# Editing a helical minibinder against a DUF4878 protein

Charged and oily groups lay close together at the chosen site on this DUF4878 domain-containing protein from Planctomycetia. Acidic side chains bordered a methionine, a tyrosine and glycine-containing loops, with a hydrophobic N-terminal stretch nearby. A binder had to cover nonpolar surface without stranding polar groups away from water.

Target sequence: MMRITVLCLLTAFLFGCGDKKSELPDMGGDDGRAVAELVEEMSDATSNTKKLNKLFANGSKPPELSKLKGCMFYIVGKPTVSGTSAEAKVKIDKGAQSSEKDWTFEKVGDKWKIKTAPL

Starting binder, 66 residues: PSKEELLKIARLIHAYLKEKIDEIIEELRKKAKNKEDEDEIQELQDALIAALNAFSRSIIRAIDAA

A model of the two together, with the target as the first chain:
């Protein structure tokens, strides 16, 4: 427990230097920002099946955690939002490798969800 | 070193630290006695990964802006 406590304190210290809400630039309003935040949250969910499943729309199947291991996801540019549908280009970093894929999103109620997230 | 080389190094360090966090968390899971322990460990893992990701995004953005 001591090592975990120390790591948490160090992380909180670094986090406190300027982290607040989303640090994402303007993404074309609230909808664009919400879509960009889903991409960012995908990076945070790579070790948590419950959290990962919550990001995806009903009937959409998230990638297996084994395929997400070591990945980071970054939105490229602004999302393209059309009503309750959106698309965004996502840069996928795994180790030293980097690629770009198009992800799709849908708005369910007042919340955005990931519809497709090809790797 | 070039900007591209710095970005590759930052990505490798990030992946390494994320893997080490996961390893430490798995050791903690072996000691979990009940679901409340498991939930607390999962919350810790989520917080550590999110903090590491936020820090790494800041580093990568700074390199890209340079």

All structures and effects came from computational prediction, and none was confirmed by experiment. Each variant was compared with its parent, the best design up to that point.

## Valine in place of Leu28

Valine in place of the binder's Leu28 was computed to be neutral. In the first helix, the leucine had rested on target Ile4, whereas valine found no lasting partner and the pose shifted. That contact seemed dispensable, and the parent was kept.

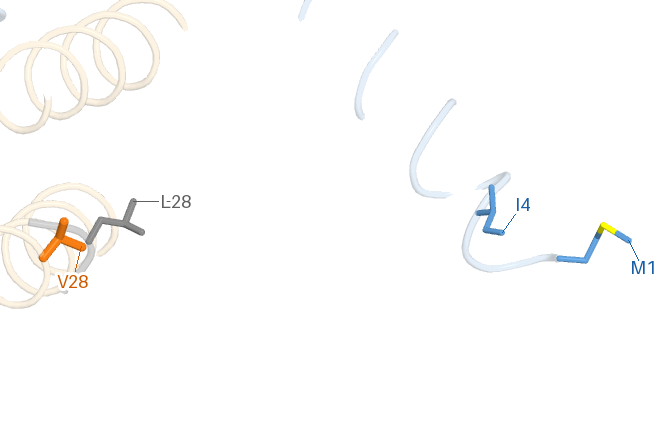
Valine in place of Leu28 near target Met1 and Ile4, with the old side chain gray, the new one orange and target residues blue. Only one of the repeated predictions is pictured each time, with dashes for its possible hydrogen bonds; the description keeps to bonds found in a majority of the models.

## Tyrosine in place of Arg11

The calculation disfavored tyrosine in place of Arg11. This first-helix arginine had formed a salt bridge with target Asp93, despite the like charge of target Lys91 nearby. Tyrosine could not pair charges, but no reliable pose emerged to show what went wrong. Arginine stayed.

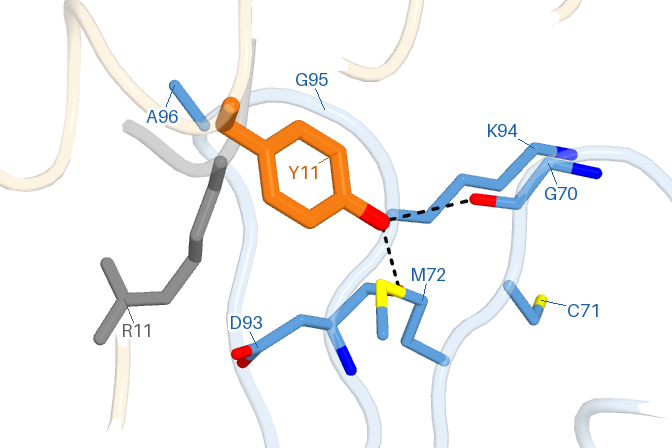
Tyrosine in place of Arg11, with target Met72, Asp93, Gly95 and Ala96.

## Leucine in place of Lys18

Leucine in place of Lys18, in the first helix, was predicted to boost binding. Lysine had hydrogen-bonded to the backbone of target Cys71, while leucine lay against target Gly70. A glycine leaves backbone exposed, and a nonpolar side chain may have covered it at less cost than a charged one. The pose shifted, breaking the salt bridge from binder Arg57 to target Asp44 among other contacts. This variant became the parent.

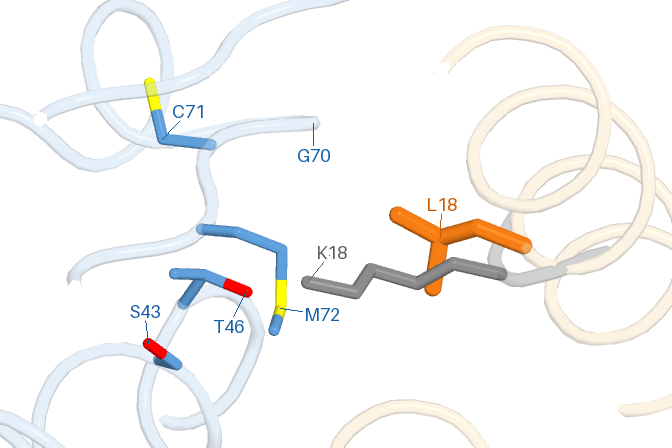
Leucine in place of Lys18, with target Gly70, Cys71 and Met72.

## Lysine in place of Ala50

In the second helix, lysine in place of Ala50 was computed to be favorable. Alanine had only grazed target Asp44, but lysine lay against it. Greater reach and a positive charge plausibly suited this acidic spot, although no salt bridge appeared there. Elsewhere, binder Leu44 met target Leu7, and binder Arg11 lost its salt bridge. Lys50 was carried forward alongside Leu18.

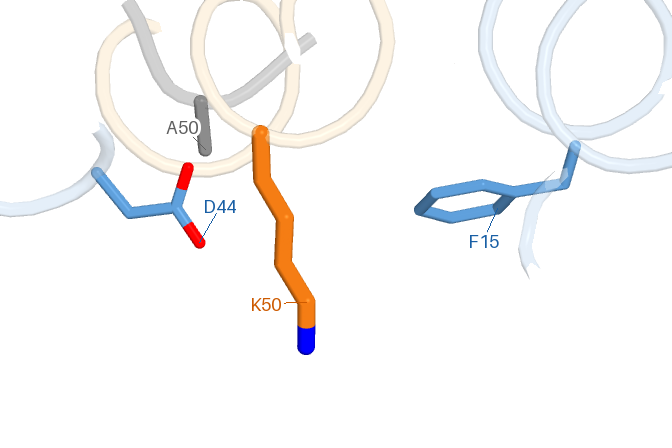
Lysine in place of Ala50, with target Phe15 and Asp44.

## Tyrosine in place of Glu40

Tyrosine in place of the binder's Glu40 left predicted binding about level. The second-helix glutamate had paired with target Arg3, whereas tyrosine held no stable contact in a shifted pose. The parent was retained.

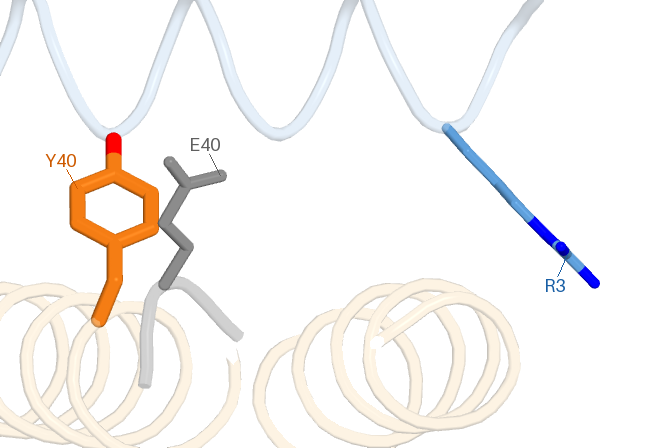
Tyrosine in place of binder Glu40, with target Arg3.

## Glutamine in place of Ala51

The calculation was indifferent to glutamine in place of Ala51. From the second helix, alanine had touched target Leu14 and Phe15. The polar glutamine settled on neither, at no evident cost, and was not adopted.

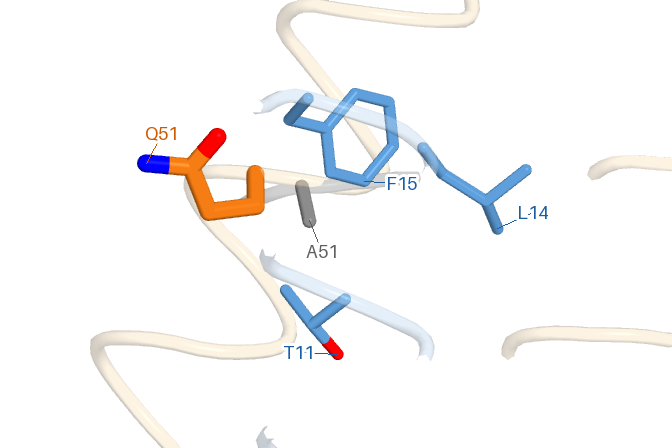
Glutamine in place of Ala51, with target Thr11, Leu14 and Phe15.

## Valine in place of Ala51

Valine in place of Ala51 was computed to make little difference. As the pose moved, the position exchanged target Leu14 and Phe15 for target Phe13. One oily contact was apparently as good as another, and alanine remained.

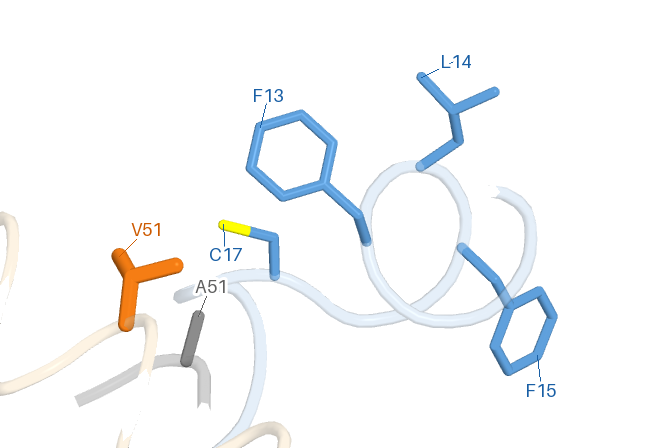
Valine in place of Ala51, with target Phe13, Leu14 and Phe15.

## Glutamine in place of Arg61

Predicted binding held steady with glutamine in place of Arg61. Late in the second helix, arginine had formed salt bridges with target Glu23 and Glu40, which vanished as the pose shifted. Water competes well for such charges, which may explain their small worth. The parent stood.

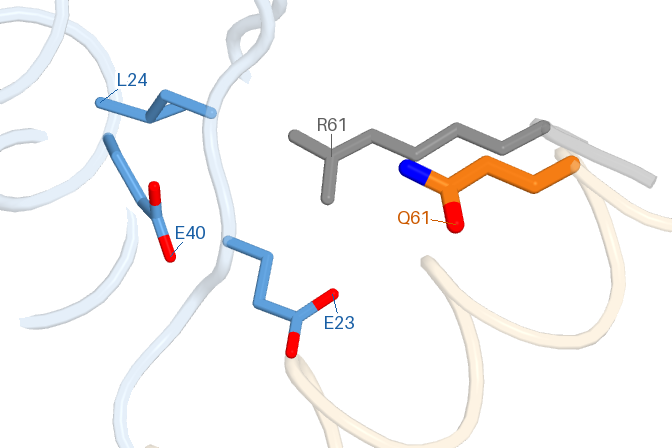
Glutamine in place of Arg61, with target Glu23 and Glu40.

## Tryptophan in place of Asp46

Tryptophan in place of Asp46 was predicted to diminish binding. The second-helix aspartate had hydrogen-bonded to target Asn48 and paired with target Lys51. Tryptophan merely leaned on that lysine, whose charge was met by binder Glu43 in a shifted pose. A small polar group seemed to suit this spot better, and aspartate was kept.

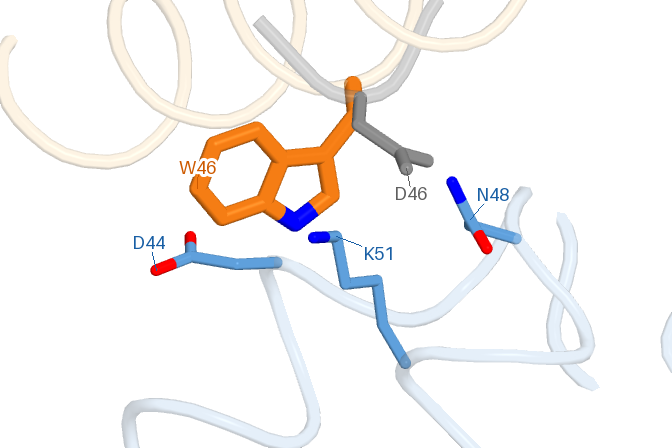
Tryptophan in place of Asp46, with target Asn48 and Lys51.

## Histidine in place of Arg57

Histidine in place of Arg57, in the second helix, was computed to be unfavorable. Arginine had lain along target Glu40 and Tyr74, forming a salt bridge with the glutamate. The shorter, largely neutral histidine touched target Met72 and Tyr74 but lost Glu40, probably a poor exchange. The edit was dropped.

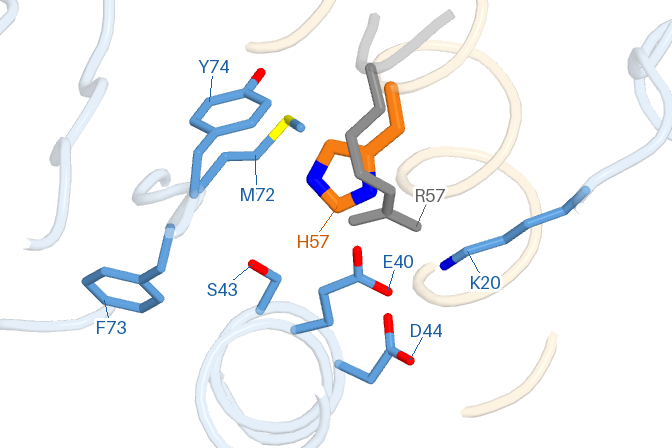
Histidine in place of Arg57, with target Glu40, Met72 and Tyr74.

## Alanine in place of Ser58

The calculation neither favored nor disfavored alanine in place of Ser58. Removing this second-helix hydroxyl ended a hydrogen bond to target Glu23 and left no regular contact, suggesting that the bond contributed little. The parent was unchanged.

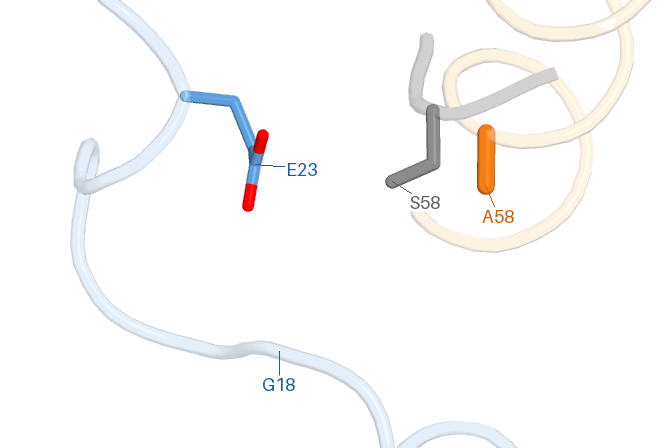
Alanine in place of Ser58, with target Gly18 and Glu23.

## Tryptophan in place of Asn53

Tryptophan in place of Asn53 was strongly disfavored by the calculation. Midway along the second helix, asparagine had hydrogen-bonded to target Asp44 and the backbone of target Ser43 while touching target Met72. A bulky indole probably could not fit there or reproduce those bonds, though the variant gave no trustworthy pose to inspect. Asparagine stayed.

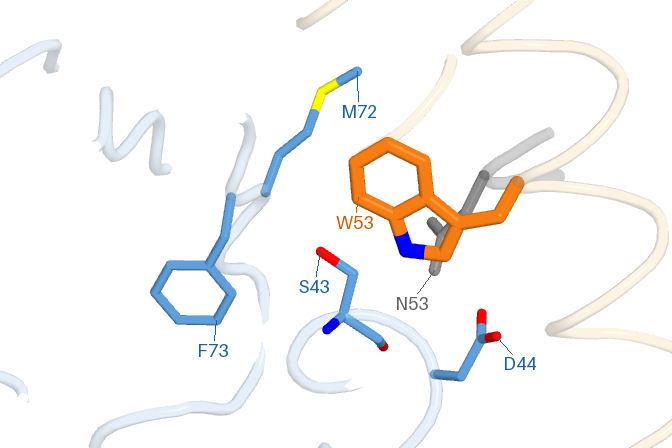
Tryptophan in place of Asn53, with target Ser43, Asp44 and Met72.

## Glutamine in place of Ala47

Glutamine in place of Ala47 had no appreciable computed effect. This second-helix alanine had scarcely reached target Thr11, and the longer glutamine found no consistent partner. The edit was not kept.

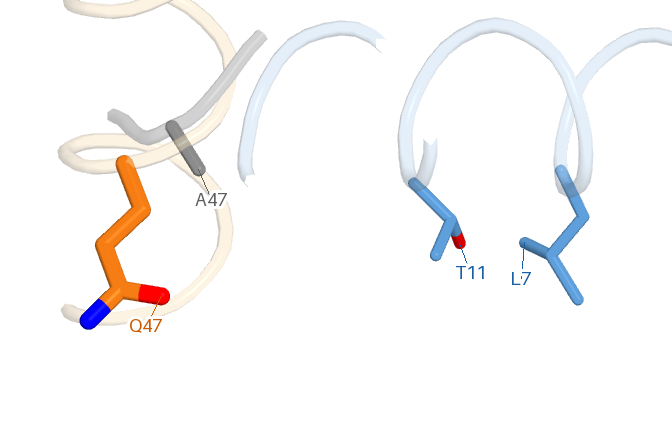
Glutamine in place of Ala47, with target Leu7 and Thr11.

## Alanine in place of Glu40

With alanine in place of the binder's Glu40, predicted binding was essentially unchanged. The salt bridge to target Arg3 disappeared, as it had with tyrosine, so neither charge nor size seemed important here. The parent carried on.

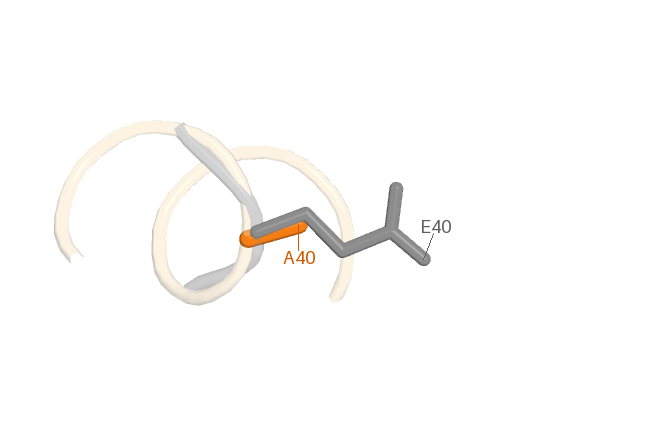
Alanine in place of binder Glu40, with the old binder laid onto the new pose and no target residue close enough to draw.

## Tryptophan in place of Lys50

The calculation found tryptophan in place of Lys50 unfavorable. Lysine had rested on target Asp44, but tryptophan only brushed it in a shifted pose. Since alanine had also fared worse than lysine, a flexible, positive side chain probably mattered more than bulk. Lysine remained.

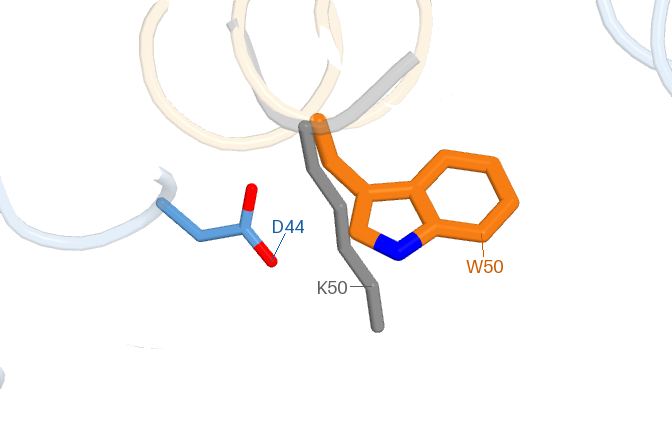
Tryptophan in place of Lys50 near target Asp44, with the old binder laid onto the new pose.

## Lysine in place of Arg61

Lysine in place of Arg61 was neutral in the calculation. Although the charge was preserved, the pose shifted and the salt bridges to target Glu23 and Glu40 were lost. As with glutamine, they appeared expendable, and the parent was kept.

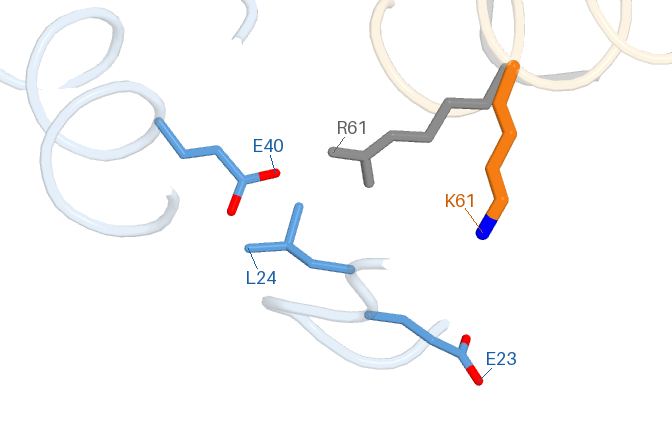
Lysine in place of Arg61, with target Glu23 and Glu40.

## Asparagine in place of Arg57

Predicted binding diminished with asparagine in place of Arg57. Like histidine, it still touched target Tyr74 but lost target Glu40, and the return of binder Arg11's salt bridge to target Asp93 did not compensate. The position seemed to need arginine's reach, charge or both, and arginine was retained.

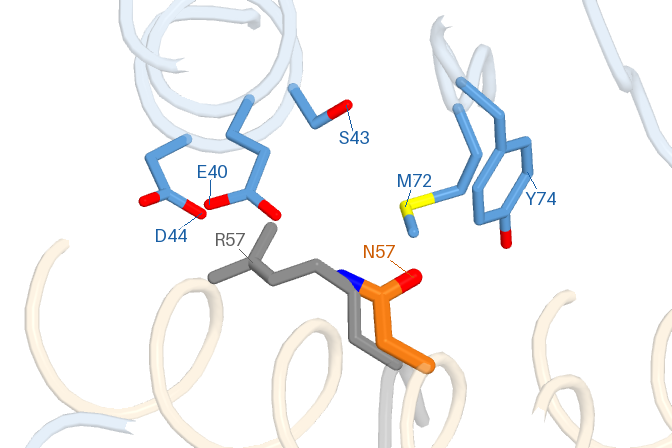
Asparagine in place of Arg57, with target Glu40 and Tyr74.

## Phenylalanine in place of His14

Phenylalanine in place of His14, in the first helix, was predicted to boost binding greatly. Each ring lay against target Met72, but phenylalanine had no polar nitrogens to bury and plausibly suited methionine better.

The pose also shifted, so some of the gain may have arisen elsewhere. Binder Ile49 met target Asp44, and hydrogen bonds formed from binder Asn53 to target Ser43 and from binder Ser56 to target Tyr74. Meanwhile, Asn53 left Met72, and binder Arg61 lost its salt bridge to target Glu40. This variant became the parent.

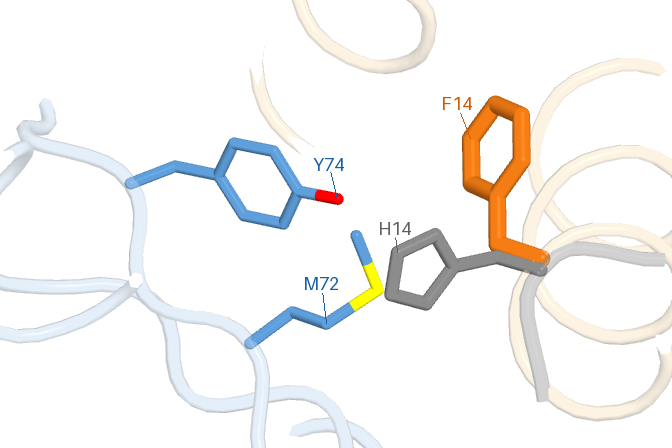
Phenylalanine in place of His14, with target Met72 and Tyr74.

## Tyrosine in place of Ile60

Tyrosine in place of Ile60, in the second helix, was computed to be about neutral. It kept isoleucine's contact with target Tyr74 and, in a shifted pose, added a hydrogen bond to target Asp93. That bond may only have replaced one to water. Isoleucine stayed.

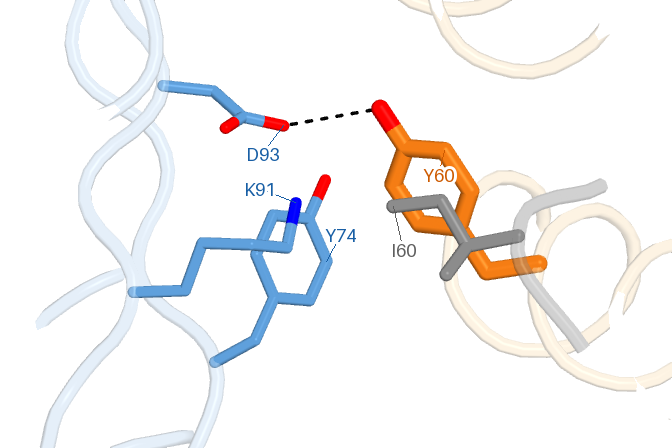
Tyrosine in place of Ile60, with target Tyr74, Lys91 and Asp93.

## The resulting design

The best design overall combined Phe14, Leu18 and Lys50. Its interface was modelled with confidence, and the calculation favored it over the starting binder by a wide margin.

Final binder: PSKEELLKIARLIFAYLLEKIDEIIEELRKKAKNKEDEDEIQELQDALIKALNAFSRSIIRAIDAA

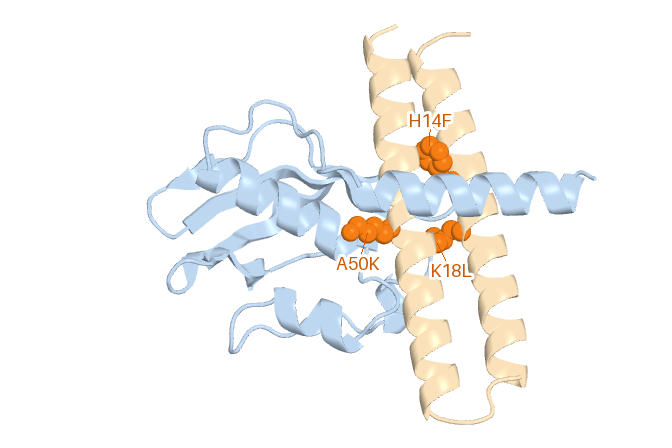
The whole final complex, with the target pale blue, the binder pale orange and side chains that differ from the start as orange spheres.

## What the predictions favored at this site

On the binder's first helix, the predictions favored nonpolar side chains: phenylalanine at position 14 against target Met72, and leucine at 18 over target Gly70. Arginine was preferred to tyrosine at 11, beside target Asp93.

On the second helix, they favored polar and charged groups. Binder Asp46 engaged target Asn48 and Lys51, binder Lys50 rested on target Asp44, and binder Asn53 hydrogen-bonded to target Ser43 and Asp44. Binder Arg57 spanned target Glu40 and Tyr74. Binder positions 28, 40, 47, 51, 58, 60 and 61 tolerated the edits tried, even when a salt bridge or hydrogen bond was lost.

The edits to avoid, by these predictions, were tyrosine at 11, shorter neutral side chains at 57, and tryptophan at 46, 50 and above all 53.